# Tuning a nanobody against an M67 family metallopeptidase

The target is an M67 family metallopeptidase from a Deltaproteobacteria bacterium.

Target sequence: MALDGGAVEAVRLERGALDAILAHARATHPEECCGAVVAAAGRDVVHRFTNIQGRLHAADAQAYPRDARTAYTPEPKELLAVLRAAEQPGARLAVFYHSHPRGGAYFSGEDRARALFDDEPAYPDVTYVVVSDVRTPGEARAFRWDDSARDFVEVALEIVP

Starting nanobody, numbered sequentially: EVQLVESGGGTVQPGGSLRLSCEVSGTRFIITIMGWDRQAPGKQRELVATISSTGRTYYADSVKGRFAISRDKDKNTVYLEMNNLKPEDTAVYYCDVFLQGRPGSFGRLSWGQGTQVTVSS

Backbone model:
């Protein structure tokens, strides 16, 4: 049995939210999609982000050597709006998600680096869900920060009706 | 450690003006967006105004034309000039900043403890 604040637990995600994430990935193919899930009023609410990685790559390929087919960067104003929504009473930022159009649903070194802030998890209570477009149905895997490991670890993703 | 120091709140009559300020200190992080939220009693927190590192601004419809946001280019300080204040502007005003540890990271939103603005006769 997992303890509050002391152990990593399986993550629950509503079927409708997973379907919305997978639909977002398909709609964005062959580029990576990204977004968030805010848990509010007993429901999972999916928020899509615009992936601005292609624009960043075009403007500065040395700082951003990958384009949107192999990397993602959420539009900052959209991300900020979701962070504000999650601060409302009864709301919680539950998930950040993104897609891999060509690879499996692994958590890469780049994904790890984006999730850290001064070598600490920027969102220690958030689950990162990666989905893959290469399989039918799409693969989804979940990752969370583990303080004892000082790293992100895969956790069970439980899809609920 | 990031610290936000808010000032400028108080009580004014309808039609009055106030200037809020917020200085962000102790940061080695990139500040990309600064802004102000407010929360009136019994209401949800709402975005009032933002300003980006390039000077682009956004205002909620309820304050357009009455409020002006600005920032000091040499300091990490944001200001909110509030003019023609109305009783419905009564709220706790929170300074907020969006911080990134590196370009392209998720970053995080931070805000202060808030400053009370009261518009009453």
């Amino acid at each position: 049995m997992a303890l509050d604040g002391g152990a990593v637990e399986a993550v629950r995600l509503e079927r409708g939210a997973l379907d919305a994430i997978l639909a977002h990935a398909r709609a964005t193919h062959p580029e990576e999609c990204c977004g968030a899930v805010v848990a509010a009023a007993g429901r999972d609410v999916v928020h899509r982000f615009t992936n601005i990685q292609g624009r960043l790559h075009a403007a500065d390929a040395q700082a951003y050597p990958r384009d949107a087919r192999t990397a993602y960067t959420p539009e900052p104003k959209e991300l900020l709006a979701v962070l504000r929504a999650a601060e409302q009473p009864g709301a919680r930022l539950a998930v950040f998600y993104h897609s891999h159009p060509r690879g499996g649903a692994y958590f890469s070194g780049e994904d790890r680096a984006r999730a850290l802030f001064d070598d600490e998890p920027a969102y220690p209570d958030v689950t990162y869900v990666v989905v893959s477009d290469v399989r039918t149905p799409g693969e989804a895997r979940a990752f969370r920060w583990d303080d004892s490991a000082r790293d992100f670890v895969e956790v069970a993703l439980e899809i609920v009706p | 450690e990031v610290q936000l120091v808010e000032s400028g709140g108080g009580t004014v009559q309808p039609g009055g003006s106030l200037r809020l300020s917020c200085e962000v200190s102790g940061t080695r992080f990139i500040i990309t967006i600064m802004g102000w939220d407010r929360q009136a009693p019994g209401k949800q927190r709402e975005l009032v105004a933002t300003i980006s590192s390039t000077g682009r601004t956004y205002y909620a419809d309820s304050v357009k034309g009455r409020f002006a946001i600005s920032r000091d280019k040499d300091k990490n300080t944001v200001y909110l000039e509030m003019n023609n204040l109305k009783p419905e502007d009564t709220a706790v005003y929170y300074c907020d900043v969006f911080l990134q540890g590196r370009p392209g990271s998720f970053g995080r939103l931070s805000w202060g403890q808030g400053t009370q603005v009261t518009v009453s006769s």

All structures and binding effects here are computed rather than measured, and could be mistaken.

## CDR3 and the target's F117 patch

Problem: Would swapping the starting nanobody for its CDR3 variant R102S improve binding?

Solution: No, the prediction is a lateral change. The arginine only grazes target A113, and serine makes no lasting contact, so little seems at stake.

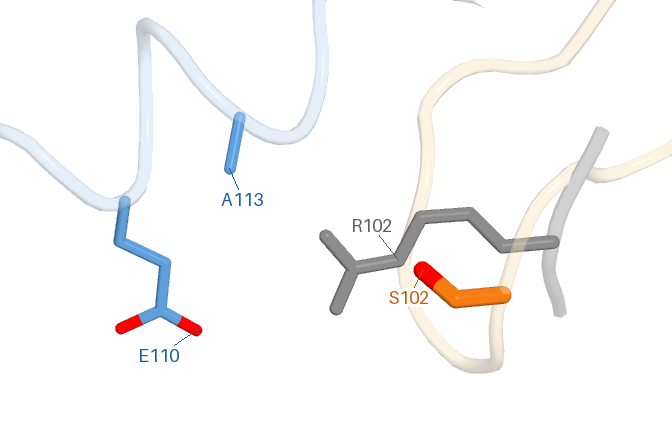
R102S near target E110 and A113, with the old side chain gray, the new one orange and target residues blue. The close-ups each come from a single predicted structure, whose polar contacts are dashed; the description keeps to bonds found in a majority of the models.

Problem: What does R108S, also in CDR3, do to binding?

Solution: It reduces predicted binding. The arginine lies against target F117, and with serine no reliable pose emerges. Serine may be too short to cover the ring.

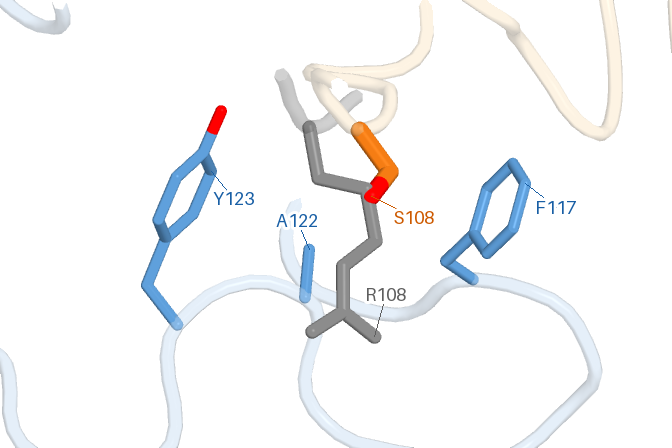
R108S with target F117, A122 and Y123.

Problem: Would you expect R28Y/L99T/G107E to loosen the binder's hold?

Solution: Yes, the modelled hold loosens, leaving the pose uncertain. CDR1's salt bridge to target D118, L99's packing on target F117 and G107's backbone hydrogen bond to target Y123 are all exposed to change, so blame cannot be assigned.

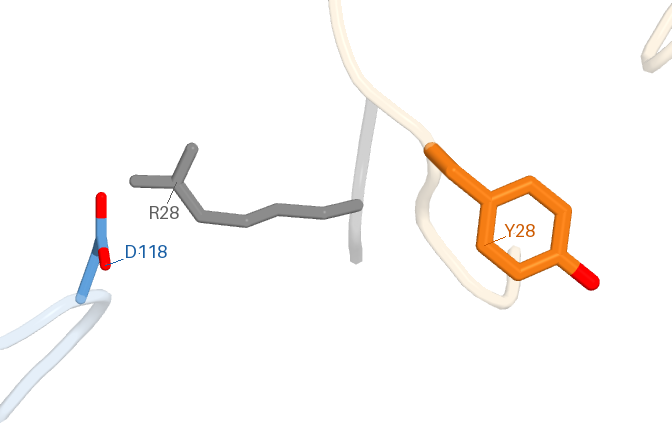
R28Y, overlaid on the earlier pose, with target D118.

Problem: Does R108L make the nanobody bind better?

Solution: No, predicted binding stays about the same. Leucine covers target F117 and reaches Y123. Since serine fares worse, nonpolar bulk probably matters more here than charge.

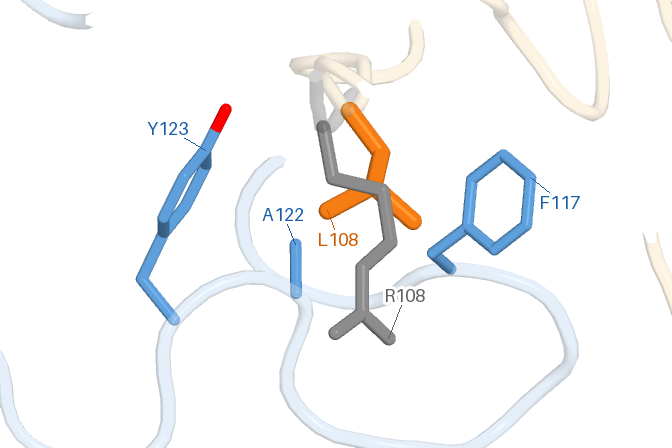
R108L with target F117, A122 and Y123.

## The CDR3 tip and the CDR1 edge

Problem: Does P103L/G104F/F106R improve complementarity?

Solution: No, computed binding worsens, with no dependable pose. P103 ordinarily rests on target Y64, and F106 nestles among target Y72, P74, F96, R114 and Y128. Burying a charge there could be costly, though the other mutations may contribute.

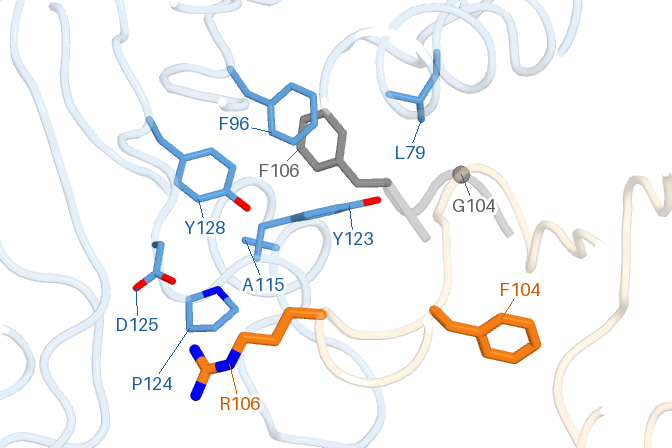
F106R and G104F, overlaid on the earlier pose, with target L79, F96, Y123 and Y128.

Problem: Would R28L/L99I/R108G improve on the current lead?

Solution: No, it is a predicted setback without a clear pose. Both L99 and R108 cover target F117. Glycine removes the bulk at 108, echoing R108S, but its effect is not isolated.

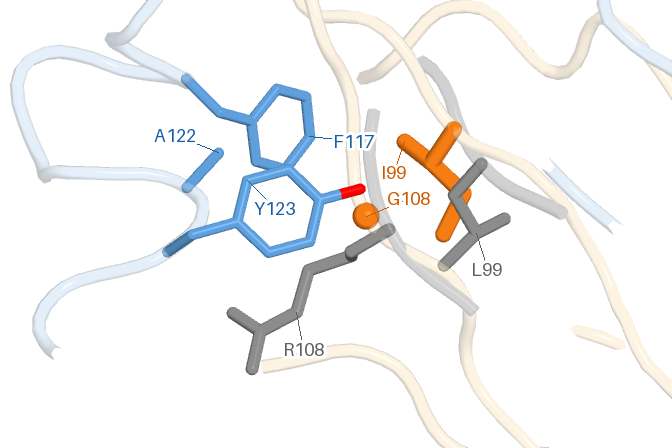
R108G and L99I with target F117, A122 and Y123.

Problem: How does Q100V/G107Y/R108M affect binding?

Solution: Predicted binding falls, and the pose is unresolved. Q100 only skims target F117, and methionine resembles the tolerated leucine at 108. That casts suspicion on tyrosine at 107, beside target Y123.

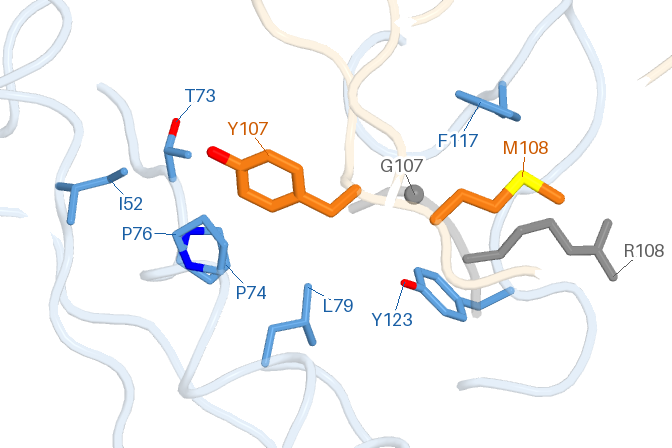
G107Y and R108M with target P74, L79, F117 and Y123.

Problem: Would R28G in CDR1 loosen the hold?

Solution: No, the modelled hold is essentially unchanged. The salt bridge to target D118 disappears, while binder S105 meets target R114. The bridge appears dispensable.

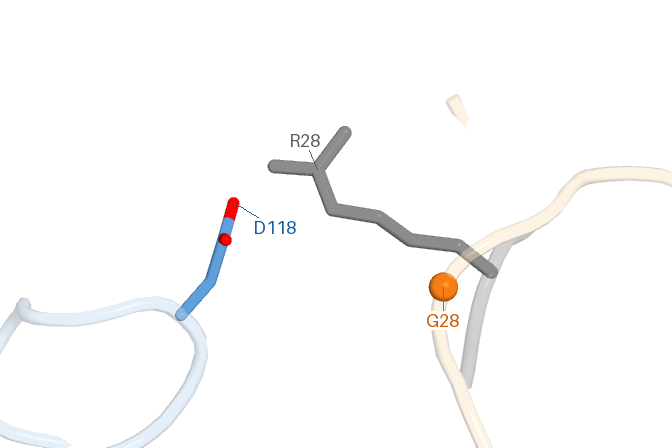
R28G with target D118.

Problem: Does R28Y/G104K bind better?

Solution: No, it is predicted to bind worse, with no trustworthy pose. G104 lies close to target Y64, T73 and R114, where lysine might crowd the loop or repel the arginine. Tyrosine at 28 could also be responsible.

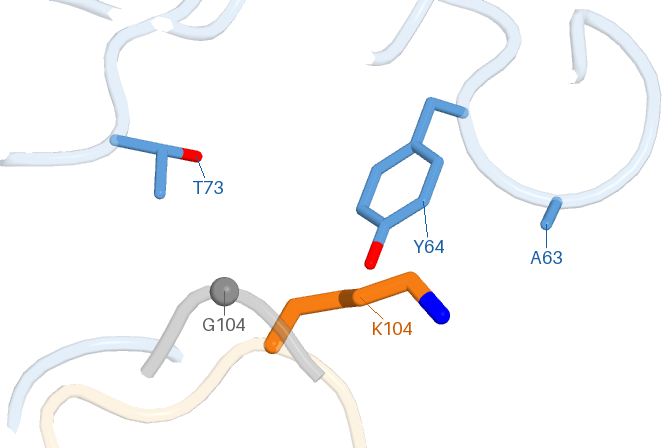
G104K with target A63, Y64 and T73.

## Around target R114 and Y123

Problem: Does F106L improve the fit?

Solution: Yes, predicted binding improves, making this the current lead. Leucine keeps target P74, F96 and Y128 and the backbone hydrogen bond with R114, while giving up packing on Y72 and R114. Binder I33, Q44 and P103 gain contacts, suggesting that a smaller hydrophobic group lets the nanobody settle better.

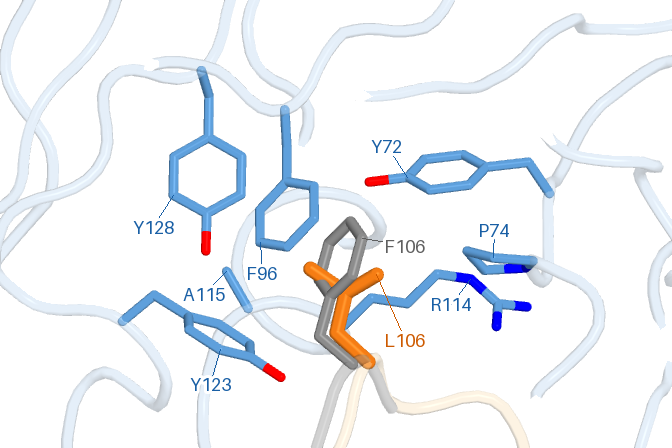
F106L with target Y72, P74, F96, R114 and Y128.

Problem: Would adding G107Y improve the current lead?

Solution: No, it is a large predicted setback, and no convincing pose remains. Glycine's backbone bonds to target Y123, and there is probably no room for an aromatic side chain.

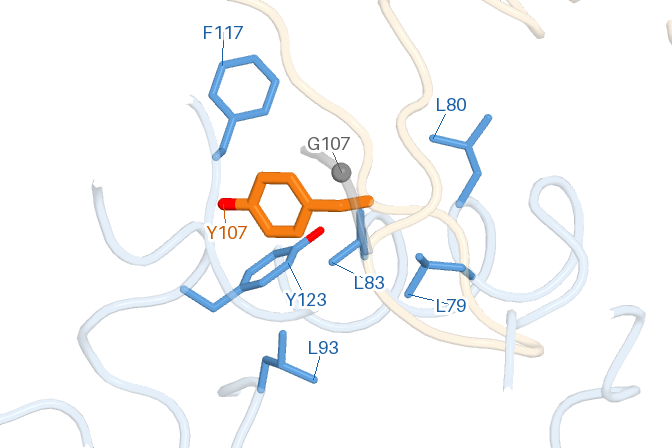
G107Y, overlaid on the earlier pose, with target L79, L80, L83 and Y123.

Problem: What is the consequence of R102Y?

Solution: Predicted binding is about the same. Tyrosine lies against target A113 and hydrogen-bonds to the backbones of A113 and R114, improving on arginine's glancing touch. Those contacts do not explain the flat result.

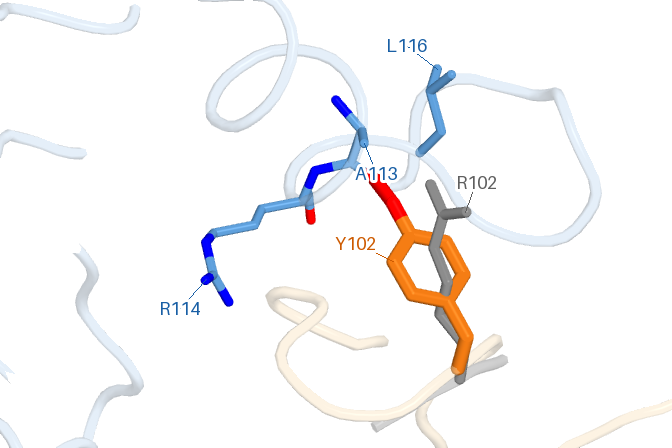
R102Y with target A113, R114 and L116.

Problem: Would G101A/P103G/G107P loosen the hold?

Solution: Yes, the computed hold loosens, and the pose shifts. P107 adds packing on target T73, P74 and L79, but G103 trades packing on target A63 and Y64 for a backbone bond to A63. Binder I33 leaves target L80, and G104 loses its bond to target R114. Any of the three mutations could contribute.

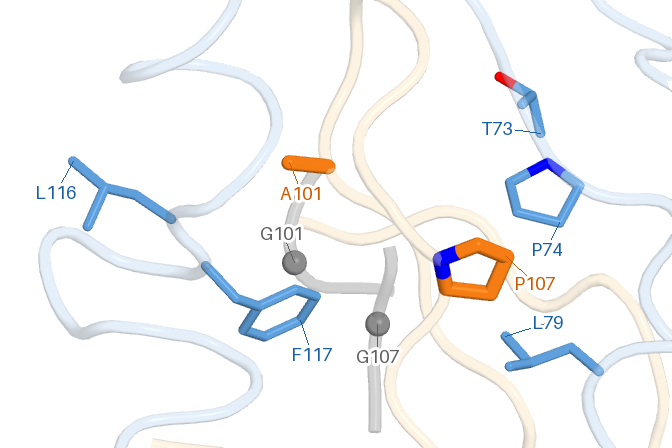
G107P and G101A with target T73, P74, L79, L116 and F117.

## The target's L80 helix and neighboring loops

Problem: Does D96Y/G101S in CDR3 bind better?

Solution: Yes, predicted binding rises, and both mutations join the current lead. Tyrosine exchanges a salt bridge with target R84 for packing on L80, while serine touches target F117 more fully than glycine. Covering nonpolar surface may outweigh the lost charge pair, though the credit cannot be divided.

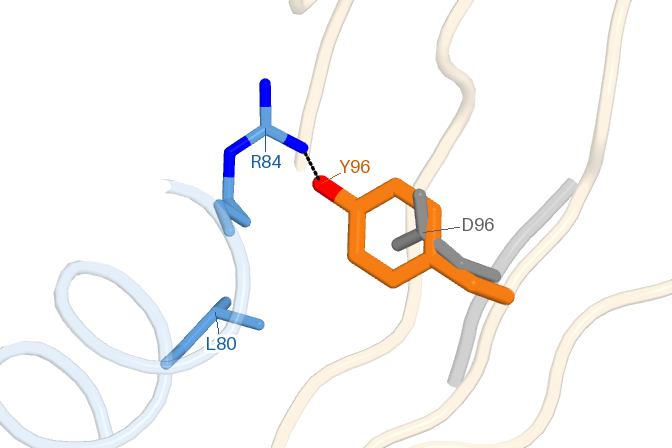
D96Y with target L80 and R84.

Problem: Does G107P alone improve complementarity?

Solution: Yes, modelled binding improves, and proline is carried forward. It keeps the backbone bond to target Y123 and adds packing on L79, although R28's salt bridge and Y96's contact with target L80 lapse. Its compact ring may fit where tyrosine cannot, while stiffening the loop. The earlier setback with proline may reflect its companion mutations or the different background.

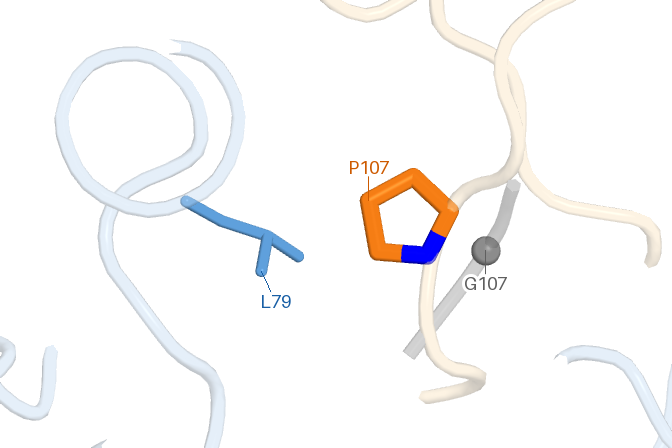
G107P with target L79.

Problem: Would L99I/G104W/L109V improve on the current lead?

Solution: No, the prediction is a large setback. Yet I99 still meets target F117, W104 bonds to target R114 through the backbone, and V109 covers target L80 and L83. Elsewhere, L106 loses target F96 and T32 loses target P76. Tryptophan may distort the loop, but the contacts leave the size of the drop unexplained.

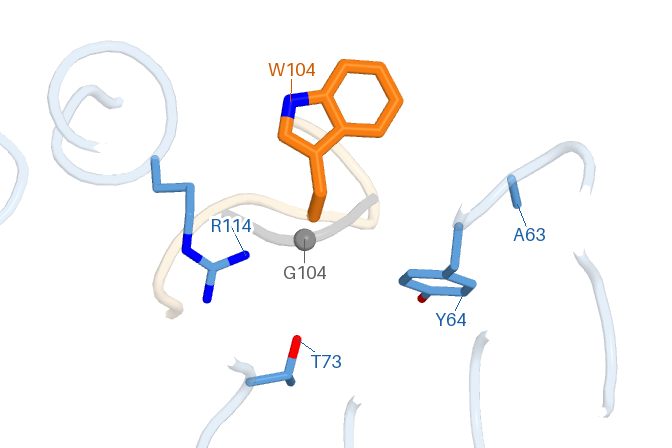
G104W with target A63, Y64, T73 and R114.

Problem: What does T27S/Y96W do to binding?

Solution: Predicted binding barely changes. Serine in CDR1 loses threonine's hydrogen bond to target D118, while tryptophan replaces tyrosine's hydrogen bond to target R84 with packing on L80 and R84. The effects may be small or may cancel.

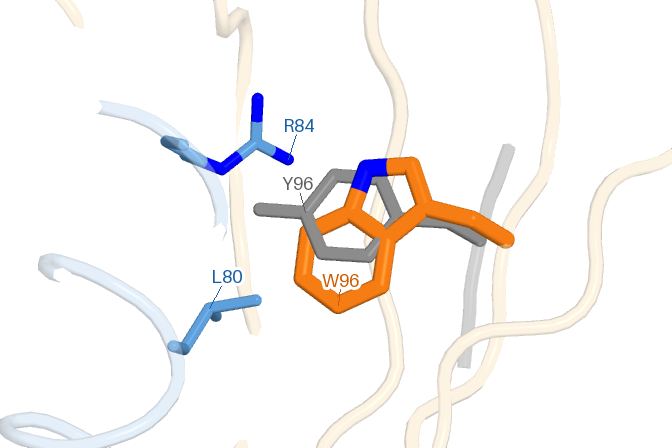
Y96W with target L80 and R84.

Problem: Would F98L/L99W/S105V loosen the hold?

Solution: No, the predicted hold tightens, and all three are kept. L98 retains only target P76, releasing L79, L80 and L83, while Y96 returns to target L80. W99 lies on target F117 as R108 leaves it, and V105 rests on target R114 as serine did. Tryptophan's broad ring may suit F117, but no design separates these mutations.

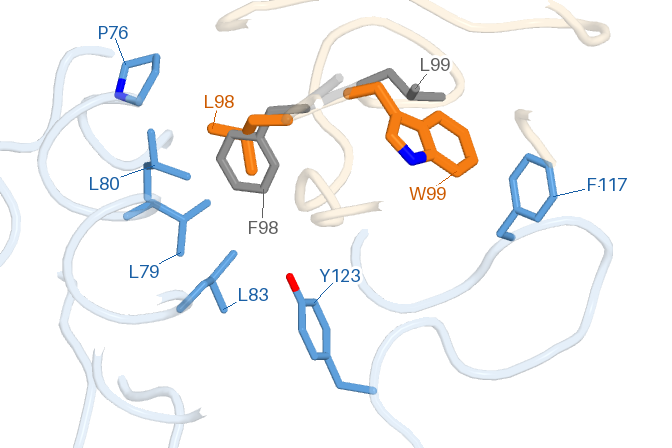
F98L and L99W with target P76, L79, L80, L83, F117 and Y123.

## What the target wants

This last design is the best overall, combining D96Y/F98L/L99W/G101S/S105V/F106L/G107P. It has a confidently modelled interface and is predicted to bind far better than the start.

Final sequence: EVQLVESGGGTVQPGGSLRLSCEVSGTRFIITIMGWDRQAPGKQRELVATISSTGRTYYADSVKGRFAISRDKDKNTVYLEMNNLKPEDTAVYYCYVLWQSRPGVLPRLSWGQGTQVTVSS

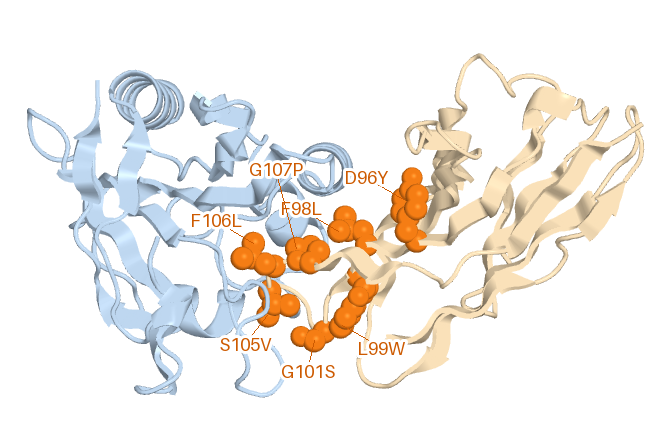
The final complex, target pale blue and binder pale orange, with side chains that differ from the start as orange spheres.

The predictions favor a largely hydrophobic CDR3. The clearest preferences are leucine at 106, among target P74, F96, Y123 and Y128, and proline at 107, against target L79. Both keep their backbone hydrogen bonds, to target R114 and Y123 respectively.

On the target helix, the favored design covers P76 and L80 with binder I33, Y96, L98 and L109, while framework D37 pairs with target R84. Target F117 receives W99 and S101. The evidence for an aromatic at 96 and for the choices at 98, 99, 101 and 105 comes only from combined mutations.

The predictions argue against tyrosine at 107 and serine at 108, where arginine or leucine serves better. Keeping P103 and G104 looks prudent, since every design altering either fares worse, though always alongside other mutations. Position 102 appears tolerant, and R28's salt bridge to target D118 seems optional.